Side-chain replacements in an antibody Fv against a fimbrial-type adhesion domain

Target, from a gammaproteobacterial fimbrial-type adhesion domain-containing protein: MSRTRASAAPQRGRAIALCMILLPWPWSALADGVVDLAGSVRPGTCEVHTEDQAKRVDLPRVQLHVIGAATGVVAATALDWEFRLVNCRGVRRVALVFAGPPHAAGQPQYANHGTATGVSLHLVEQGSEAVMPAAGHHASLAVASGAATYQGRSYFYRHNGSPLQHGSFKSAATVVVTYD

Starting antibody Fv: VH: QVQLTESGPGLVAPSQSLSITCTVSGFGFFASGAHWVRQPPGKGLEWLVVILSNGKKNYNSALKSRLSISKDNSKSQVFLKMNSLQTDDTAMYYCARGASMSYWGQGTTLTVSS VL: DIELTQSPATLSVTPGDSVSLSCRASQSVDNELHWYQQKSHESPRLLIKYIDTLNSGIPSRFSGSGSGTDFTLSINSVETEDFGMYFCQQDLSYPRTFGGGTKLEIK

A model of the two together, with the target as the first chain:
């Protein structure tokens, strides 16, 4: 048993290195999934809420027949999430940009890096249901009482041009916060 | 509808350990952490511990040495253990989830008595 | 730890009165201040989140205000079902903490 601890890597990284925690579920009859939301705050005056730092969203376990064959959002897989900024000083508005690897060029869905096929991740704003494209989604939030909260929703998305196969589901999005 | 249900032993002798379970029933999972809160008879609410979706944990400072929390996502369950029980640990124990602890279970009563 | 001090400890009123309950934090909690109601033999119920936002299904006679360290829950025209305990709670930093509660009782 070796106790190597290589020295820590330099960490001047710009993005939060929430590397994949991979626990694939190859035995699942359902697409069980995890979505990691990695946030970074550009130089400014807000902080990410303690519960939203390196946020992980557990997706609902879904039987394949619920996903079905028709292309589109799988409504039964709706899952609400929040991204919260606190301790904001001297700013009245914040700008957020959500992005990540797309399922396919020109499509708004986020890629699945797991073993399941025929599905991807679809993100929208709560309330409006405005699509959050993987290529980049811009939002502007007013700061009130030193804070701002973004309310999002995720769904599985069925791509009927690919076979629907059981497996793991893993996706990731990055949010970058800037100030006006 | 999402429901939270606590289950536990009810009556326990001093110096023993508490083990209680919170189960989510119905459809839905939460992006927020799972919290435990207790309430001694006739008294206020005391926050105990949280386990976040990413597995990180945070504890009430005064009770940290006696508490442990874990989860089993495949069963939608969260587990609380508390060691070295004393009579002043007698309370209603609640699990709470959702942003701003918006969902609460009905609670399970623990009585610590010899 | 952020300490929350609620006052008064008990508030006796007649239905139809309007009341204000106070919560003071030992340091700033930004907007991470929430209010819960607990009736006898019931679980706590979220009333107001983020200082002033009503939770779904909560009557409009409840409102919240304040900033930083001083917060107020107001009930306009108290109804008989409003009697019970009221707690504030901060969610800015760990450990999460509750106030000691205010009992709203019939006069």
């Amino acid at each position: 048993m070796s106790r190597t601890r290589a020295s820590a890597a330099p960490q001047r990284g710009r993005a939060i290195a929430l590397c994949m925690i991979l626990l694939p579920w190859p035995w699942s009859a359902l697409a069980d999934g995890v979505v990691d939301l990695a946030g970074s705050v550009r130089p400014g005056t807000c902080e990410v809420h303690t519960e939203d730092q390196a946020k992980r969203v557990d997706l609902p376990r879904v039987q394949l027949h619920v996903i079905g064959a028709a292309t589109g959002v799988v409504a039964a897989t709706a899952l609400d999430w929040e991204f919260r900024l606190v301790n904001c000083r001297g700013v009245r508005r914040v700008a957020l940009v959500f992005a990540g690897p797309p399922h396919a060029a020109g499509q708004p869905q986020y890629a699945n890096h797991g073993t399941a096929t025929g599905v991807s991740l679809h993100l929208v704003e709560q309330g409006s249901e405005a699509v959050m494209p993987a290529a980049g989604h811009h939002a502007s939030l007013a700061v009130a009482s030193g804070a701002a909260t973004y309310q999002g929703r995720s769904y599985f998305y069925r791509h009927n041009g690919s076979p629907l196969q059981h497996g793991s589901f893993k996706s990731a999005a990055t949010v970058v916060v800037t100030y006006d | 509808q999402v429901q939270l249900t606590e289950s536990g032993p009810g009556l326990v002798a001093p110096s023993q350990s508490l083990s209680i379970t919170c189960t989510v029933s119905g459809f839905g999972f939460f992006a927020s952490g799972a919290h435990w809160v207790r309430q001694p008879p006739g008294k206020g609410l005391e926050w105990l511990v949280v386990i976040l979706s990413n597995g990180k944990k945070n504890y009430n400072s005064a009770l940290k040495s006696r508490l442990s929390i874990s989860k089993d996502n495949s069963k939608s369950q969260v587990f609380l253990k508390m060691n070295s029980l004393q009579t002043d640990d007698t309370a209603m124990y609640y699990c709470a989830r959702g942003a701003s602890m918006s969902y609460w279970g009905q609670g399970t009563t623990l009585t610590v008595s010899s | 730890d952020i300490e929350l001090t609620q006052s008064p400890a008990t508030l006796s009123v007649t239905p139809g009165d309007s009341v204000s309950l106070s919560c003071r934090a030992s340091q700033s909690v930004d907007n991470e201040l929430h209010w819960y109601q607990q009736k006898s033999h019931e679980s706590p119920r979220l009333l107001i989140k983020y200082i002033d936002t009503l939770n779904s299904g909560i009557p409009s006679r409840f409102s919240g205000s304040g900033s930083g360290t001083d917060f107020t829950l107001s009930i306009n025209s108290v109804e008989t079902e409003d009697f019970g305990m009221y707690f504030c709670q901060q969610d800015l930093s760990y450990p999460r903490t509750f106030g000691g509660g205010t009992k709203l009782e019939i006069k």

The target site spanned a short helix (Thr50 to Asp52), strands carrying Lys55 to Asp58 and Leu79 to Arg84, and loops around His49, Pro60, Val86 and Gly146. All structures and outcomes here were predicted by computer, and no binding was measured. Antibody residues are numbered sequentially along each chain and labeled heavy-chain or light-chain; their contact partners belong to the target. The baseline means the best design so far.

Trial 1 combined heavy-chain Phe29Asp + Ser53Lys with light-chain Asn31Tyr. The old residues lay against Pro60, Arg56 and Ala147, respectively. The set was predicted to reduce affinity and was dropped. No reliable pose emerged, though burying aspartate against proline or putting lysine beside arginine could plausibly be costly.

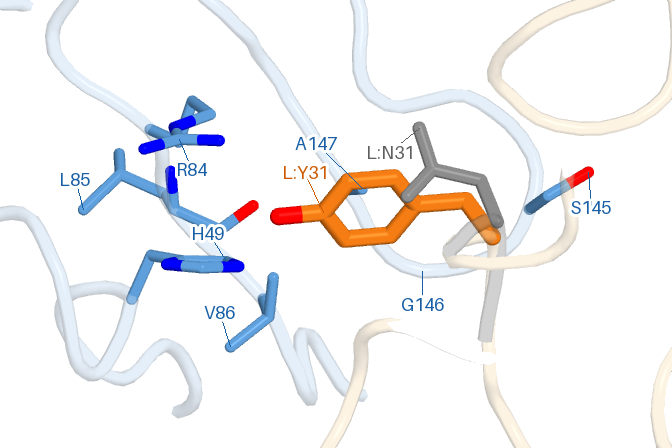
Light-chain Asn31Tyr, overlaid on the earlier pose near Val86 and Ala147, with the old side chain gray, the new one orange and target residues blue. Here and below, any dashes link polar atoms that lie close in one sampled model; the text follows the consensus of the predictions, so the two can differ.

Trial 2 made heavy-chain Ala99Tyr in CDR-H3, where alanine only grazed Glu82. Predicted binding went up sharply, and this became the baseline. Tyrosine packed against Trp81, Glu82 and Arg84 and hydrogen-bonded to Lys55 and the Glu82 backbone. Its ring probably filled space that alanine left empty, while its hydroxyl suited the polar surroundings.

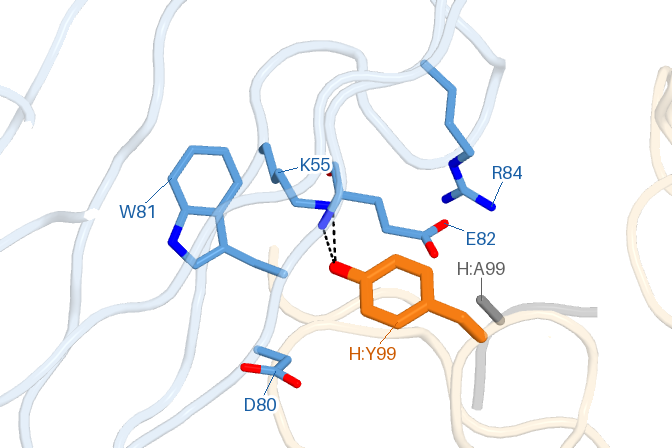
Heavy-chain Ala99Tyr with Lys55, Trp81, Glu82 and Arg84.

Trial 3 paired heavy-chain Phe29Tyr with light-chain Glu32Gln. In this baseline, the phenylalanine just brushed Leu79, while the glutamate hydrogen-bonded to His49 and packed against it and Val86. With both in place, modelled binding was stronger, so both were kept. Tyrosine settled against Pro60, glutamine retained the His49 bond, and light-chain Tyr94 gained a bond to Glu51. Ring-on-proline packing or shedding a negative charge might have helped.

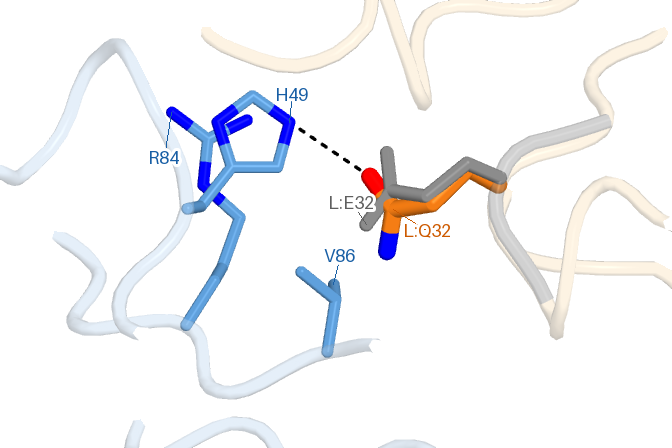
Light-chain Glu32Gln with His49, Arg84 and Val86.

Trial 4 tried light-chain Tyr50Arg + Asp91Pro + Tyr94Phe. Tyr50 hydrogen-bonded to Glu82 and packed against it and Arg84, the Asp91 backbone bonded to His49, and Tyr94 bonded to Glu51. Relative to the baseline, this made a much poorer predicted binder. Arginine formed a salt bridge with Glu82 but lost the ring's packing, proline kept the backbone bond, and phenylalanine shifted to Thr50. The new salt bridge apparently could not offset the combined losses.

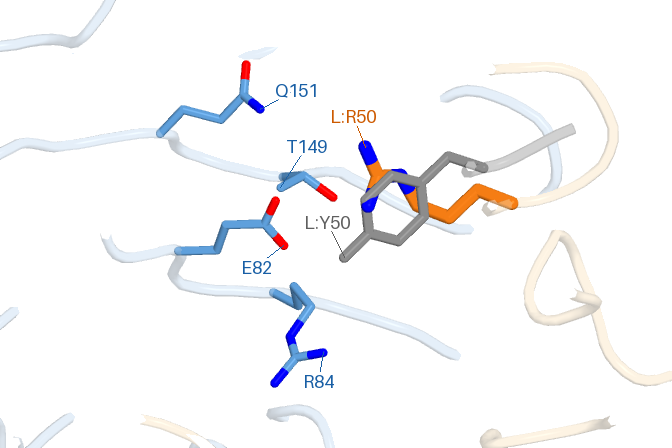
Light-chain Tyr50Arg with Glu82, Arg84 and Thr149.

Trial 5 made heavy-chain Tyr29Leu + Leu52Met, at residues resting on Pro60 and Glu51, respectively. The computed verdict was a badly impaired binder. Without a trustworthy pose, contacts could not explain why, although this variant, like that of trial 1, lacked a ring at position 29.

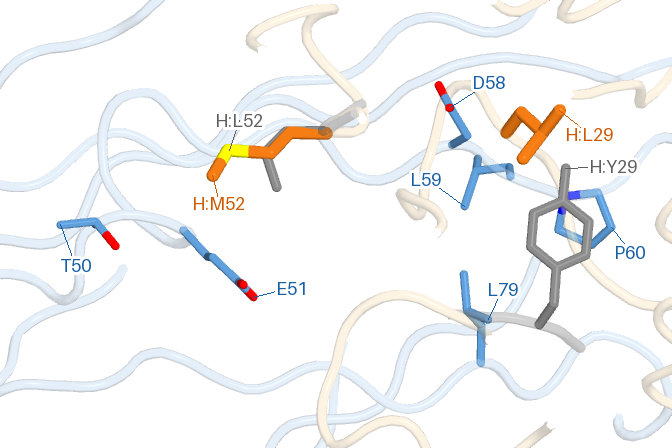
Heavy-chain Tyr29Leu + Leu52Met, overlaid on the earlier pose near Pro60 and Glu51.

Trial 6 joined heavy-chain Tyr99Trp to light-chain Asp91Glu. The tyrosine linked Lys55 with the Trp81 to Arg84 strand, and the aspartate's backbone bonded to His49. Predicted binding moved downward. Tryptophan preserved the packing but bonded to Asp52 in place of Lys55. Glutamate gained a salt bridge with Arg84 while approaching the like-charged Glu51. That repulsion or the lost Lys55 bond may have outweighed the gains.

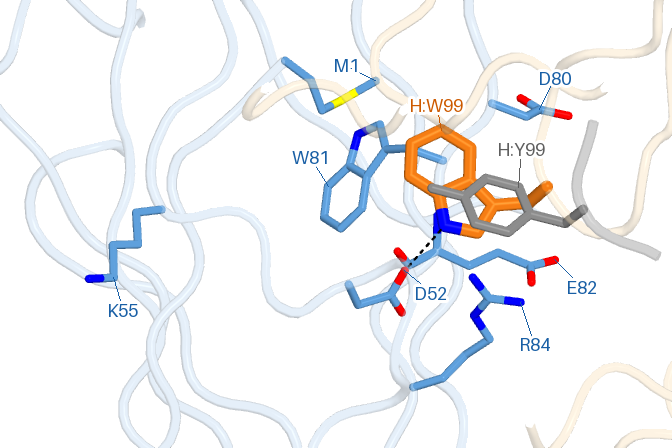
Heavy-chain Tyr99Trp with Asp52, Lys55, Trp81, Glu82 and Arg84.

Trial 7 combined heavy-chain Ser53His + Tyr99His with light-chain Asp30Leu. Ser53 touched Arg56 and bonded to Asp58, Tyr99 held its strand contacts, and Asp30 bonded to the Asn87 backbone beside Gly146. The set was predicted to reduce affinity greatly. The model found no dependable pose; disturbing several hydrogen-bonding positions together was a possible cause.

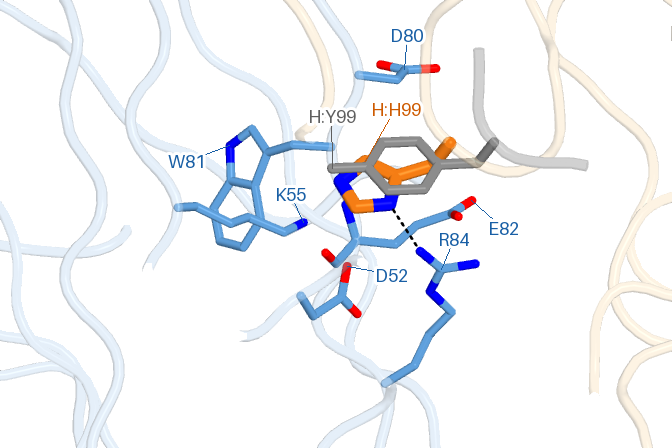
Heavy-chain Tyr99His with Lys55, Trp81, Glu82 and Arg84.

Trial 8 paired heavy-chain Ser53Ala with light-chain Arg96Ser. The serine bonded to Asp58, and the arginine formed a salt bridge with Glu51. Predicted binding went down. Alanine hardly reached Arg56 or Asp58, and the new serine made no lasting contact. Each replacement removed a partner for a target carboxylate, which likely explained the decline.

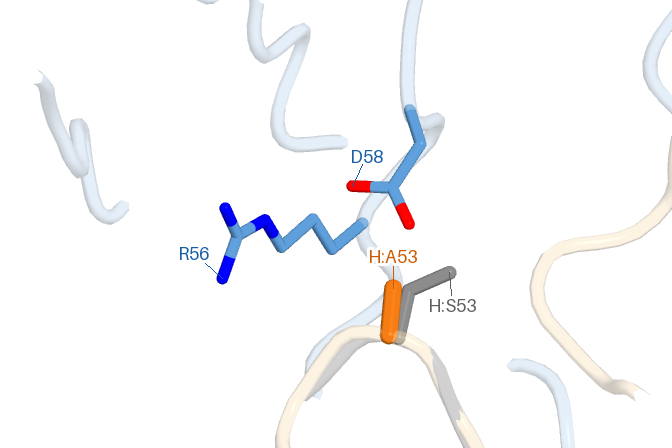
Heavy-chain Ser53Ala with Arg56 and Asp58.

Trial 9 made light-chain Leu92Pro + Tyr94Trp in CDR-L3, where leucine packed against Val86 and tyrosine packed against and bonded to Glu51. Modelled binding was far weaker than the baseline's. The pose was too uncertain to interpret, but proline could have distorted the loop, or tryptophan could have crowded the target helix.

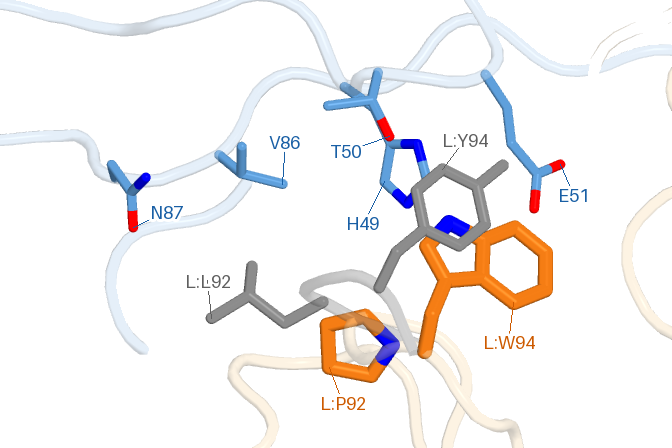
Light-chain Leu92Pro + Tyr94Trp with Thr50, Glu51 and Val86.

Trial 10 tried heavy-chain Ala31Gly + Ser102Gln. Alanine lay against Val57, while serine had no consistent target contact. The pair made a better predicted binder and entered the baseline. Glycine only skimmed Arg56 to Asp58, and glutamine stayed clear of the target. Heavy-chain Tyr99 gained packing against Lys55 but lost its Glu82 backbone bond. These contacts offered no clear explanation, though removing a methyl group might have eased the loop's approach.

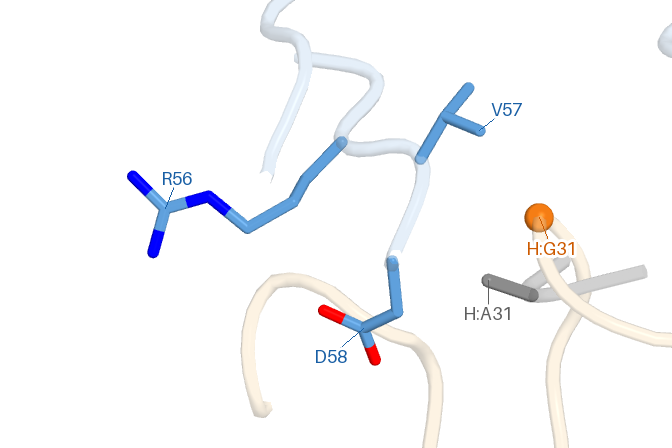
Heavy-chain Ala31Gly with Arg56, Val57 and Asp58.

Trial 11 made heavy-chain Asn54Asp + Tyr99Ser. Asparagine bonded to the Ala54 backbone, and tyrosine contacted Lys55, Trp81, Glu82 and Arg84. The computed verdict was an impaired binder. Aspartate, lacking the amide hydrogen-bond donor, lost the Ala54 bond. Serine bonded to Glu82 but supplied none of the ring's packing. Both losses probably mattered.

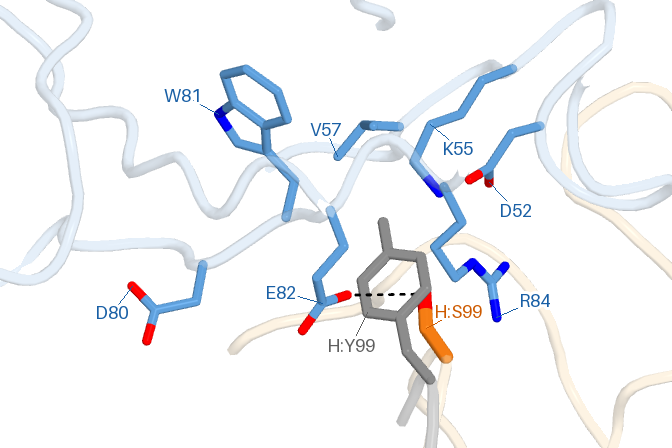
Heavy-chain Tyr99Ser with Lys55, Trp81, Glu82 and Arg84.

Trial 12 combined heavy-chain Phe30Lys + Gly31Gln with light-chain Asp30Phe. Phe30 covered Asp58, Pro60 and Leu79, Gly31 skimmed the neighboring strand, and Asp30 bonded to the Asn87 backbone. Predicted binding moved steeply downward. Lysine formed a salt bridge with Asp32, glutamine touched Leu79, and the new phenylalanine packed against Val86, Asn87 and Gly146 without the bond. Heavy-chain Ser53, Lys71 and Asn73 lost polar contacts with Arg56 or Asp58, suggesting that the heavy chain had been pushed off that strand.

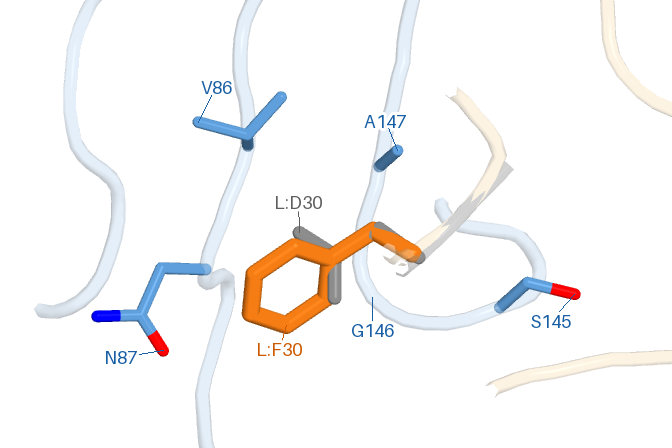
Light-chain Asp30Phe with Val86, Asn87 and Gly146.

Trial 13 paired heavy-chain Phe30Tyr with light-chain Asp30Ser, again at the residues covering Asp58, Pro60 and Leu79 and bonding to Asn87. The pair was predicted to be roughly affinity-neutral, and the baseline stood. Tyrosine still covered Asp58 and Pro60, and serine bonded to the backbones of Asn87 and Gly146. A small polar side chain seemed sufficient there, even without a charge.

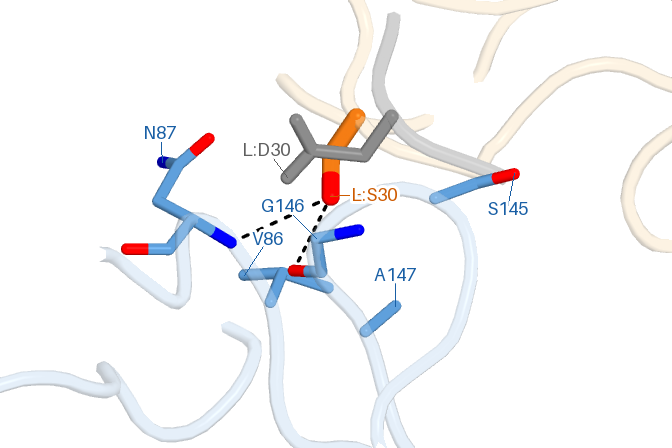
Light-chain Asp30Ser with Asn87, Ser145 and Gly146.

Trial 14 tried heavy-chain Phe27Thr + Phe30Ile + Met101Leu. Phe27 packed against Pro60, Val62 and Thr77, Phe30 against Asp58, Pro60 and Leu79, and Met101 made no persistent contact. Predicted binding went up, and all three were kept. The new side chains made little or no target contact, but heavy-chain Tyr29 gained packing against Pro60 and Val62. Removing neighboring rings may have let it occupy that patch.

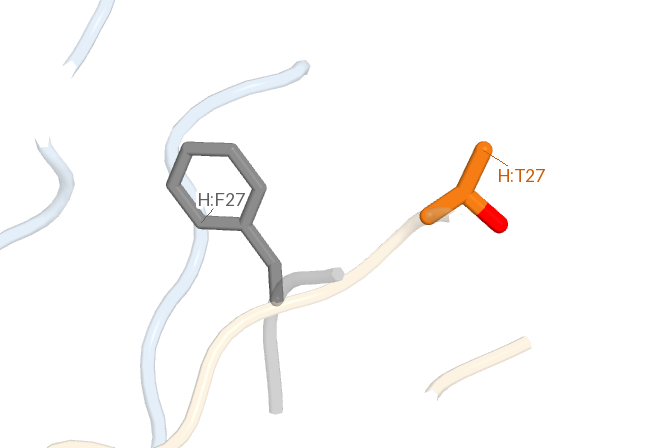
Heavy-chain Phe27Thr, with the old binder overlaid on the new pose and no target residue near enough to draw.

Trial 15 made light-chain Tyr50Glu, replacing a CDR-L2 ring that bonded to Glu82 and packed against Glu82, Arg84 and Thr149. Modelled binding was weaker than the baseline's. Glutamate contacted only Thr149, and heavy-chain Tyr99 lost its hold on Lys55. Despite new light-chain contacts with Arg84, losing the ring and placing an acid near Glu82 probably loosened the fit.

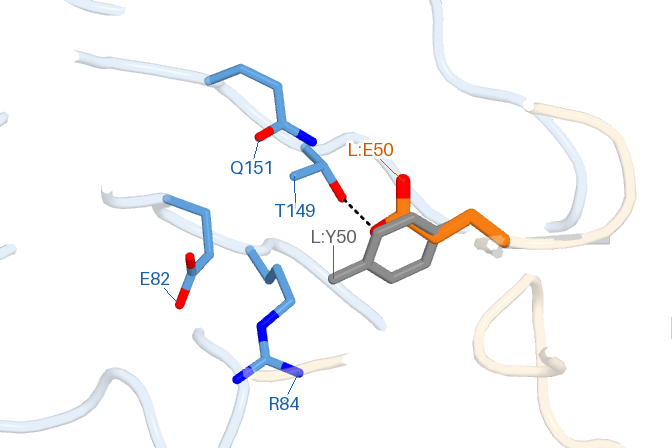
Light-chain Tyr50Glu with Glu82, Arg84 and Thr149.

The best design came from trial 14, with a confidently modelled interface and far better predicted binding than the start. It carried heavy-chain Phe27Thr + Phe29Tyr + Phe30Ile + Ala31Gly + Ala99Tyr + Met101Leu + Ser102Gln and light-chain Glu32Gln: VH: QVQLTESGPGLVAPSQSLSITCTVSGTGYIGSGAHWVRQPPGKGLEWLVVILSNGKKNYNSALKSRLSISKDNSKSQVFLKMNSLQTDDTAMYYCARGYSLQYWGQGTTLTVSS VL: DIELTQSPATLSVTPGDSVSLSCRASQSVDNQLHWYQQKSHESPRLLIKYIDTLNSGIPSRFSGSGSGTDFTLSINSVETEDFGMYFCQQDLSYPRTFGGGTKLEIK

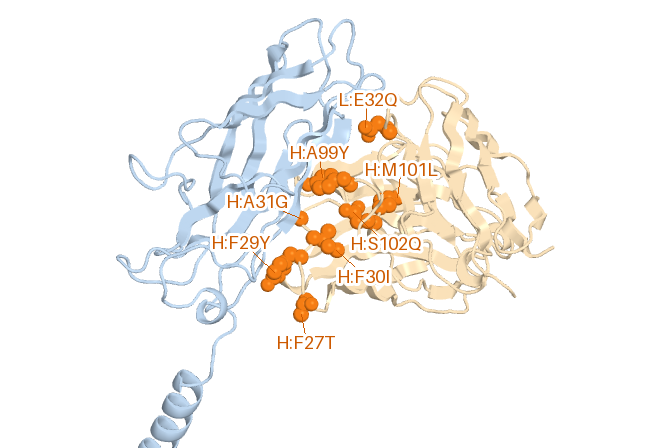
The final complex, with the target pale blue, the binder pale orange and side chains differing from the start as orange spheres.

The predictions favored tyrosines at heavy-chain 99 and light-chain 50, packing over the target's Glu82 and Arg84 while making hydrogen bonds. These were the only positions tested singly, so the remaining advice is less certain. The heavy chain did best with an aromatic at 29 against Pro60, glycine at 31, whose backbone ultimately bonded to that of Asp58, and serine at 53 and asparagine at 54 to engage Asp58 and Ala54.

On the light chain, the predictions favored a small polar residue at 30 for the Asn87 backbone, glutamine at 32 for His49, leucine at 92 for Val86, and Tyr94 and Arg96 as partners for Glu51. They argued against extra negative charge near Glu51 or Glu82, proline at light-chain 91 or 92, and giving up ring packing or established hydrogen bonds for a new salt bridge.